Nanobody design against an acyl carrier protein

The target is an acyl carrier protein, or possibly one domain of it, from an unclassified Candidatus Omnitrophota bacterium. The site spans helices and adjoining loops, mixing acidic side chains and lysines with small hydrophobic residues. All structures and binding outcomes here come from computation, and none is measured in the laboratory.

Target sequence: MAVEQKVKEVLKKVLDIKESEIVPGAKLDESLGIDSTEMVEISVAIKKELGIPLKDNELKKSHSFNEIVAIIASKKPTGSSSHGLGCGCGH

Starting nanobody, 122 residues: QVQLQESGGGLVQAGGSLRLSCAASGRTFSIITMGWFRQAPGKEREFVAAVNWRDGTTYNADSVKGRFTISRDNAKNTVSLQMNSLKPEDTAVYYCAARVRDLVTGRRYLYWGQGTQVTVSS

A model of the two together, with the target as the first chain:
Amino acid sequence: MAVEQKVKEVLKKVLDIKESEIVPGAKLDESLGIDSTEMVEISVAIKKELGIPLKDNELKKSHSFNEIVAIIASKKPTGSSSHGLGCGCGH
Amino acid sequence: QVQLQESGGGLVQAGGSLRLSCAASGRTFSIITMGWFRQAPGKEREFVAAVNWRDGTTYNADSVKGRFTISRDNAKNTVSLQMNSLKPEDTAVYYCAARVRDLVTGRRYLYWGQGTQVTVSS
Repeated sequence: MAVEQKVKEVLKKVLDIKESEIVPGAKLDESLGIDSTEMVEISVAIKKELGIPLKDNELKKSHSFNEIVAIIASKKPTGSSSHGLGCGCGH
Repeated sequence: QVQLQESGGGLVQAGGSLRLSCAASGRTFSIITMGWFRQAPGKEREFVAAVNWRDGTTYNADSVKGRFTISRDNAKNTVSLQMNSLKPEDTAVYYCAARVRDLVTGRRYLYWGQGTQVTVSS
């Protein structure tokens, strides 16, 4: 399971939403109606669930799901459990 | 439609402990998360800790990690915050917060308590 699936699971759990409500290219605040308190909760949950360091302003409610995944992937390229998955490359 | 009742604040010396509690009441709702934020004079309200109601996962701000423990009682819709090793910089008004789903409309709502003062003297 790639980083994006773990991020989806955090969003679904923290926001109590279905995966289908996640519009990958849309800003979270506009597409999901999240507020700054929810974005803080999401950031803390991502740090805990994925075991990565995040600074205060790295994840914003104005980011899209795709942008969040890209930020996380840039922080943990060697720590991913996704090696050997998919098309012969990890995601 | 949901009311949050906080208790447990007060004055304590540095190094001491306090336990905050917050109970949610109302009808036709389910809790998504409950937790605590705090606001010191002249500062923005900041996240302290939260618990996800479905699986019990807890989250803590880095500033309180290892010192504060959040816990829940599902049967009573109650969240508690055990605060140990208190420091003067923990002085703030602590607000209970609950994000709930209204079971009639399906919408998510955020409710806040009135706040309880925690003062840590040096």

Residues are numbered sequentially along each chain, without an antibody numbering scheme. Every edit is to the nanobody, and each mutant is made from and compared with the baseline, the best design up to that point.

1. Asp55Gly and Thr57Ile alter CDR2, and Arg101Met alters CDR3. Asp55 and Thr57 make polar contacts with target Lys13, Thr57 also touches target Lys48, and Arg101 pairs with target Asp16. Predicted affinity is much lower. The mutant has no reliable modelled placement, perhaps because it sheds several polar anchors at once.

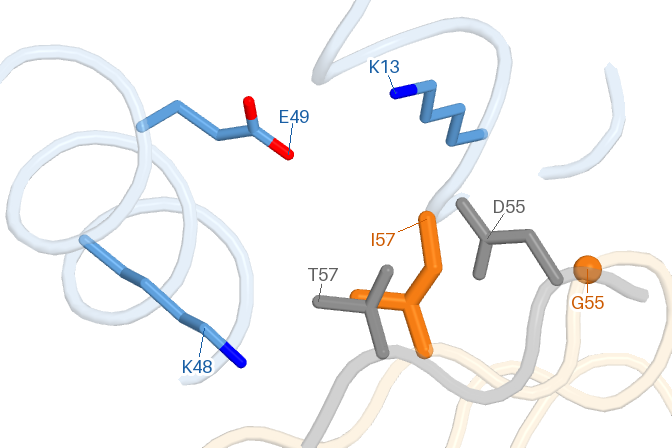
Thr57Ile and Asp55Gly by target Lys13, Lys48 and Glu49, with old side chains gray, new ones orange and target residues blue. Here and below, any dashes link polar atoms that lie close in one sampled model; the text goes by what most predictions agree on, which may be fewer bonds.

2. Ile32His replaces a CDR1 residue resting against target Asp16. The mutant is predicted to bind more weakly. Histidine touches target Leu15 as well as Asp16, but the nanobody's Arg101 trades its Asp16 salt bridge for one with target Glu21. The ring may disturb its neighbours more than its added contact repays.

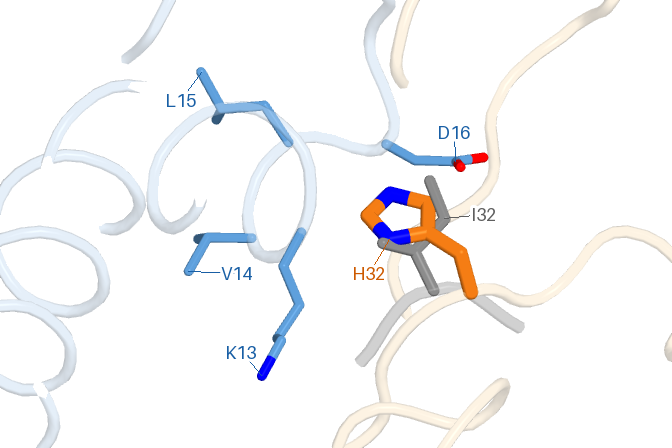
Ile32His by target Lys13, Val14, Leu15 and Asp16.

3. Tyr59Phe removes the hydroxyl from a CDR2 ring lying against target Val44, Ala45 and Lys48. Predicted binding is weaker. Phenylalanine keeps those contacts, while nearby Thr57 loses its hydrogen bond to target Lys13. The hydroxyl has no target partner in the baseline, so its contribution may be indirect.

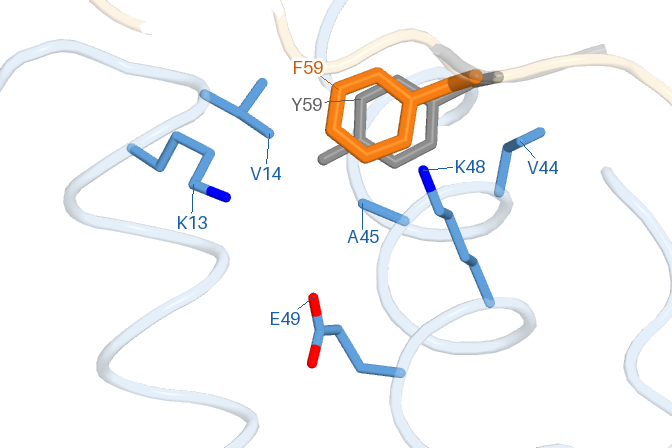
Tyr59Phe by target Val44, Ala45 and Lys48.

4. Thr33Asn in CDR1 comes with Thr57Tyr in CDR2. Thr33 only grazes target Val14 and Glu41, while Thr57 hydrogen-bonds to target Lys13 and touches Lys48. Predicted affinity is higher, and both edits enter the baseline. Asn33 bonds to the target's Val14 backbone, and Tyr57 lies against Lys13, Lys48 and Glu49, hydrogen-bonding to the last. Tyr59 also gains a hydrogen bond to target Glu41. The longer side chains probably fill the interface better, though their shares cannot be separated.

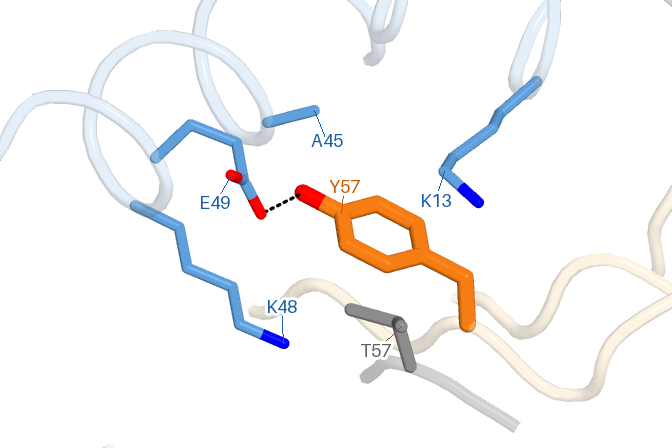
Thr57Tyr by target Lys13, Ala45, Lys48 and Glu49.

5. Asn33Ser, Asp55Asn and Leu103Tyr touch each CDR. Asn33 bonds to the target's Val14 backbone, Asp55 pairs with target Lys13, and Leu103 has no lasting target contact. Predicted binding is essentially unchanged, so the baseline stays. Ser33 loses the bond, Asn55 only brushes Lys13, and Tyr103 stays off the target. The lost interactions may be worth little, or the edits may offset one another.

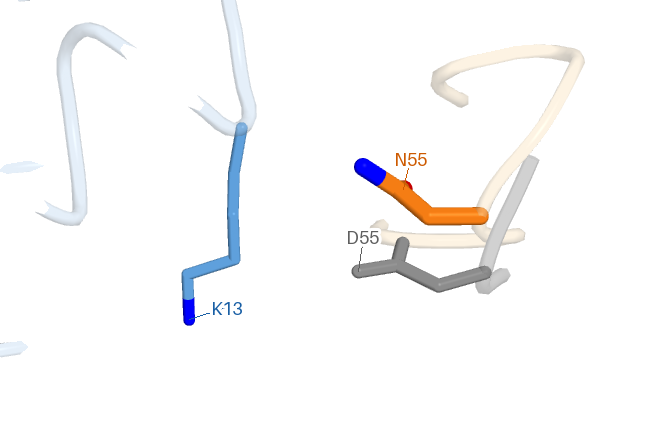
Asp55Asn by target Lys13.

6. This mutant combines Tyr57Asp, Thr58Ser and Arg99Tyr. Tyr57 spans target Lys13, Lys48 and Glu49, Thr58 makes a backbone hydrogen bond with Lys48, and Arg99 in CDR3 pairs with target Asp35, Glu38 and Glu41. It is a far poorer predicted binder. Ser58 keeps the backbone bond, and Asp57 pairs with the lysines but sits near the like-charged Glu49. Tyr99 hydrogen-bonds to Glu38 without replacing the salt bridges. Losing the ring at 57 and the charge at 99 plausibly outweighs the new pairings.

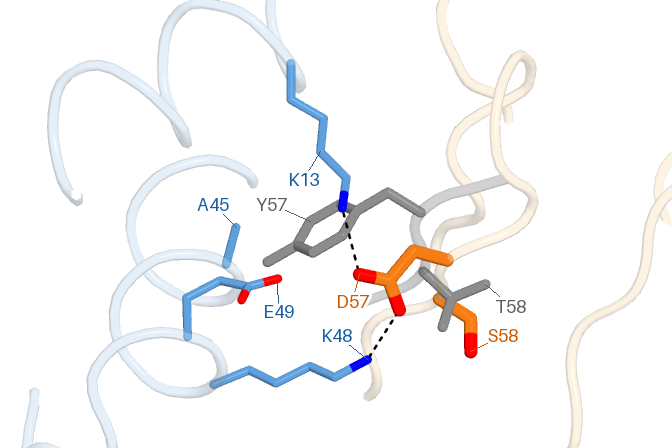
Tyr57Asp and Thr58Ser by target Lys13, Ala45, Lys48 and Glu49.

7. Asp55Asn and Leu103Tyr return, now with Val104Tyr. Asp55 forms a salt bridge with target Lys13, whereas neither CDR3 residue holds a contact with the target. The mutant is predicted to bind more tightly and becomes the baseline, with all its edits. Asn55 bonds to the Lys13 backbone, Arg54 pairs with target Asp16, and Tyr57 shifts onto target Val14 and Ala45. CDR2 may be better seated, but the new tyrosines remain off the target, and contacts do not explain their role.

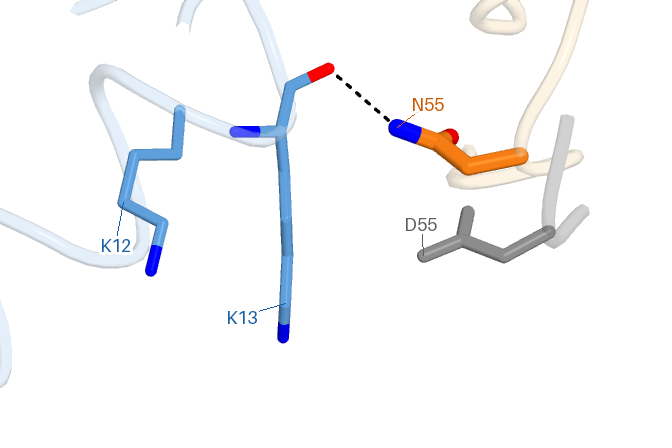
Asp55Asn by target Lys12 and Lys13.

8. The edits are Asn52His, Arg99Lys and Arg101Gln. Asn52 in CDR2 bonds to the target's Lys13 backbone, Arg99 pairs with target Asp35 and Glu38, and Arg101 just reaches target Ile17. Predicted binding is much weaker. His52 keeps the bond and meets target Asp16, Gln101 loses touch, and Lys99 pairs with Glu38 and Glu41, leaving Asp35. Arginine's broad charged group may suit this acidic cluster better than lysine's compact one, although the other edits could contribute.

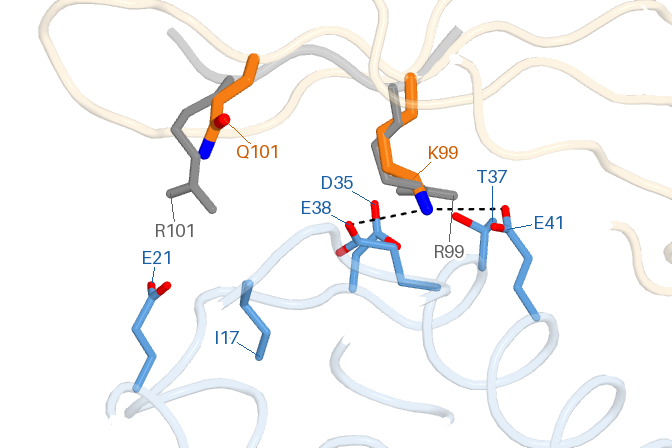
Arg99Lys and Arg101Gln by target Ile17, Asp35, Glu38 and Glu41.

9. Asn33Glu, Arg54Tyr and Tyr59Phe are made together. Asn33 bonds to the target's Val14 backbone, Arg54 pairs with target Asp16, and Tyr59 covers target Val14, Glu41, Val44 and Ala45 while hydrogen-bonding to Glu41. Predicted affinity is lower. Glu33 brings negative charge close to Glu41, Tyr54 hardly reaches Asp16, and Phe59 keeps the packing without the hydrogen bond. Each edit plausibly worsens the match to an acidic surface.

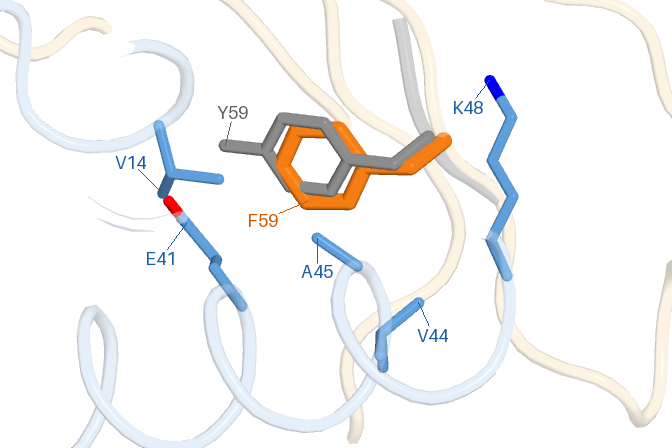
Tyr59Phe by target Val14, Glu41, Val44 and Ala45.

10. Asn52Gly removes the side chain of a CDR2 residue that bonds to the target's Lys13 backbone. The result is a better predicted binder, and the edit is carried forward. Gly52 has no lasting target contact, and nothing is gained elsewhere, so contacts do not explain the improvement. Glycine might relieve crowding or strain in the loop.

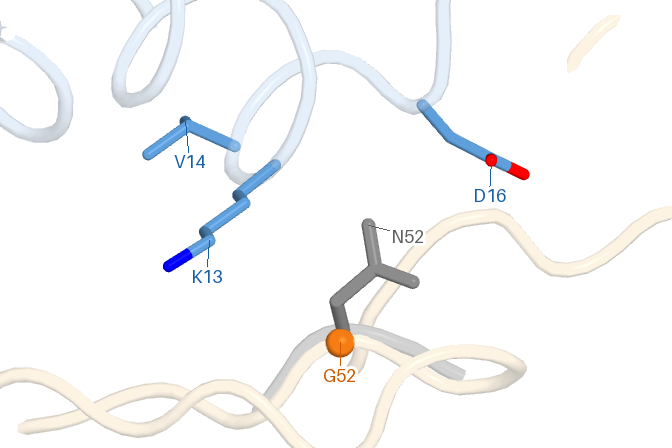
Asn52Gly by target Lys13, Val14 and Asp16.

11. Tyr57Phe, Tyr59Arg and Arg101Trp come next. The tyrosines cover the target around Val14 and Ala45, hydrogen-bonding to Glu49 and Glu41 respectively, and Arg101 now pairs with target Glu21. The mutant is predicted to bind far more weakly. Phe57 retains its packing but loses the bond, and Trp101 finds no partner. Arg59 pairs with Glu41 yet abandons Val44 and Ala45, suggesting that a salt bridge is a poor substitute for a ring here.

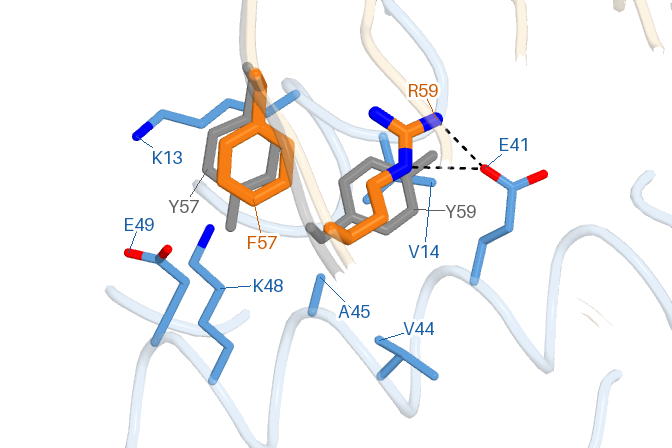
Tyr57Phe and Tyr59Arg by target Val14, Glu41, Val44, Ala45 and Glu49.

12. Tyr57Thr and Thr58Pro in CDR2 accompany Leu110Tyr in CDR3. Tyr57 contacts target Lys13, Val14, Ala45 and Glu49, Thr58 has its backbone bond with target Lys48, and Leu110 rests on target Thr37. Predicted affinity is far lower. No dependable complex emerges, so the cause is uncertain. Threonine covers less surface than tyrosine, and proline, which restricts the backbone and lacks an amide hydrogen, could distort CDR2.

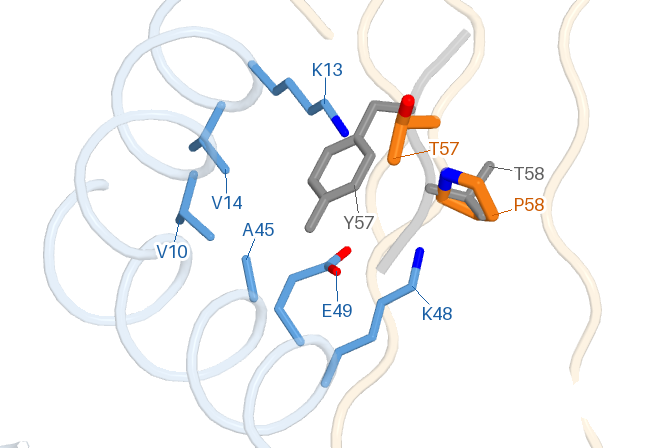
Tyr57Thr and Thr58Pro, overlaid on the baseline's pose, by target Lys13, Val14, Lys48 and Glu49.

13. Here Tyr57Thr is joined by Asn55Gly and Leu110Met. Asn55 bonds to the target's Lys13 backbone, Tyr57 reaches from there to Glu49, and Leu110 sits against target Thr37. Predicted binding is much weaker. Gly55 lets go, Thr57 and Met110 only skim the target, and the unedited Tyr59 loses its Val14 contact and Glu41 hydrogen bond. This hints that the neighbouring tyrosines support each other.

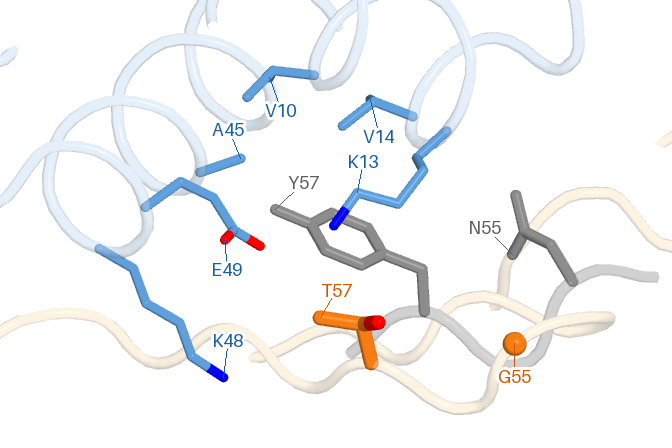
Tyr57Thr and Asn55Gly by target Lys13, Val14, Ala45 and Glu49.

14. Tyr59Trp is paired with Arg108Asn. Tyr59 covers the target's Val44 patch and bonds to Glu41. Arg108 in CDR3 lies against target Leu15 and Ile34, bonds to the Leu15 backbone and pairs with Glu38. This is a poorer predicted binder. Trp59 reproduces the tyrosine's contacts, but Asn108 keeps only a hydrogen bond to Glu38. The lost reach and charge at 108 are the likelier cause, though neither edit is tested alone.

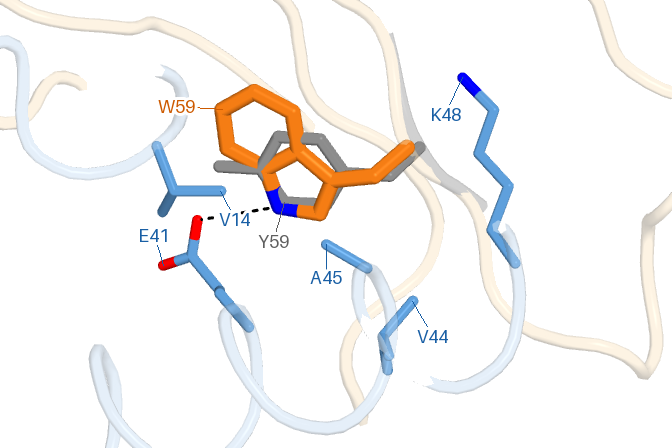
Tyr59Trp by target Val14, Glu41, Val44 and Ala45.

15. The mutant carries Asn55Ser, Tyr59His and Arg99Ser. The old residues engage, respectively, the target's Lys13 backbone, its Glu41 and Val44 patch, and its Asp35 and Glu38. Predicted affinity is much lower. The binding position is too uncertain to read contacts from, but these smaller side chains probably weaken the CDR2 and CDR3 anchors together.

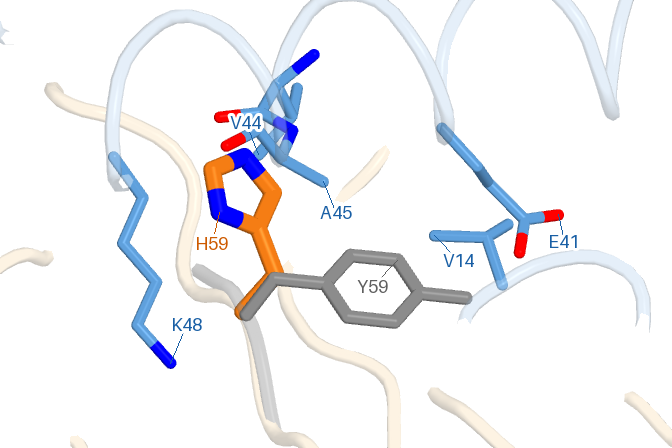
Tyr59His, overlaid on the baseline's pose, by target Val14, Glu41, Val44 and Ala45.

16. Asn55Tyr, Tyr57Asp and Tyr59Lys all fall in CDR2. Asn55 bonds to the target's Lys13 backbone, and the tyrosines cover target Val14, Val44 and Ala45 between them. The mutant is predicted to bind much more weakly. It settles into no trustworthy arrangement, plausibly because charged side chains are ill suited to covering this hydrophobic patch.

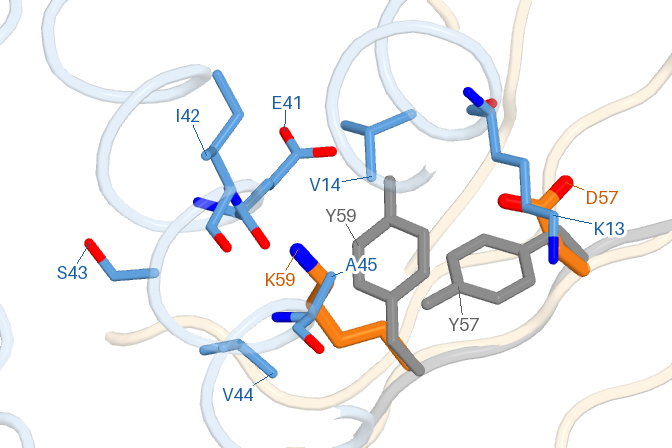
Tyr59Lys and Tyr57Asp, overlaid on the baseline's pose, by target Val14, Glu41, Val44 and Ala45.

17. Asn33Ser is combined with Arg101Leu. Asn33 bonds to the target's Val14 backbone, and Arg101 pairs with target Glu21. Predicted affinity stays about level, and the baseline is retained. Neither new residue keeps a hold on the target. Together with mutant 5, this suggests that the Asn33 bond is dispensable, and the Glu21 salt bridge appears to be so too.

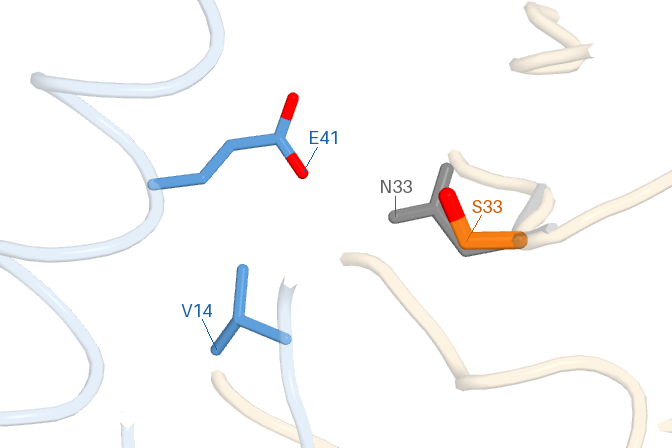
Asn33Ser by target Val14 and Glu41.

18. Arg54Lys, Arg99Gly and Arg101His replace arginines that pair, respectively, with target Asp16, with Asp35 and Glu38, and with Glu21. Predicted binding is far weaker. The model cannot place this mutant with any certainty. Since Arg101 seems replaceable and lysine preserves the charge at 54, the loss of Arg99 is the leading suspect.

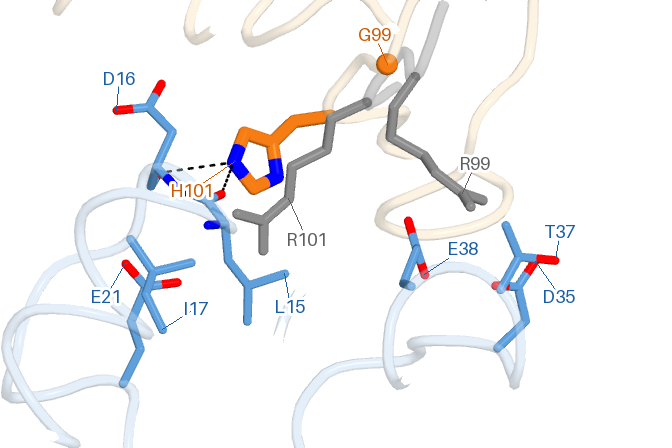
Arg101His and Arg99Gly by target Asp16, Glu21, Asp35 and Glu38.

The best design overall is mutant 10, which carries Thr33Asn, Asn52Gly, Asp55Asn, Thr57Tyr, Leu103Tyr and Val104Tyr. It is predicted to bind much more tightly than the starting nanobody, with a confidently modelled interface.

Final sequence: QVQLQESGGGLVQAGGSLRLSCAASGRTFSIINMGWFRQAPGKEREFVAAVGWRNGYTYNADSVKGRFTISRDNAKNTVSLQMNSLKPEDTAVYYCAARVRDYYTGRRYLYWGQGTQVTVSS

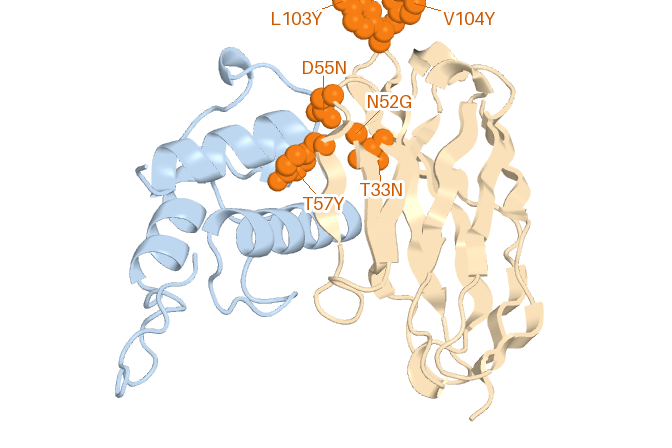
The final complex, with the target pale blue, the nanobody pale orange and side chains that differ from the start as orange spheres.

The predictions favor tyrosines at nanobody positions 57 and 59, whose rings cover target Val14, Val44 and Ala45 while their hydroxyls reach Glu49 and Glu41. They also favor arginine at 99, facing target Asp35 and Glu38, and at 108, reaching Leu15, Ile34 and Glu38. Much of this evidence comes from combined edits, so individual contributions remain inferred.

Around that core, the preferred design has Arg54 paired with target Asp16, Asn55 at the Lys13 backbone and the Thr58 backbone bonded to Lys48. Framework Phe47 and Asp62 meet target Val44 and Lys47, while Phe37 and Leu110 rest on Thr37. Glycine is favored over asparagine at 52, and positions 33 and 101 appear more forgiving. The predictions argue against small or charged replacements for the CDR2 tyrosines, removal of their hydroxyls, histidine at 32, replacement of Arg99, and acidic side chains beside target Glu41 or Glu49.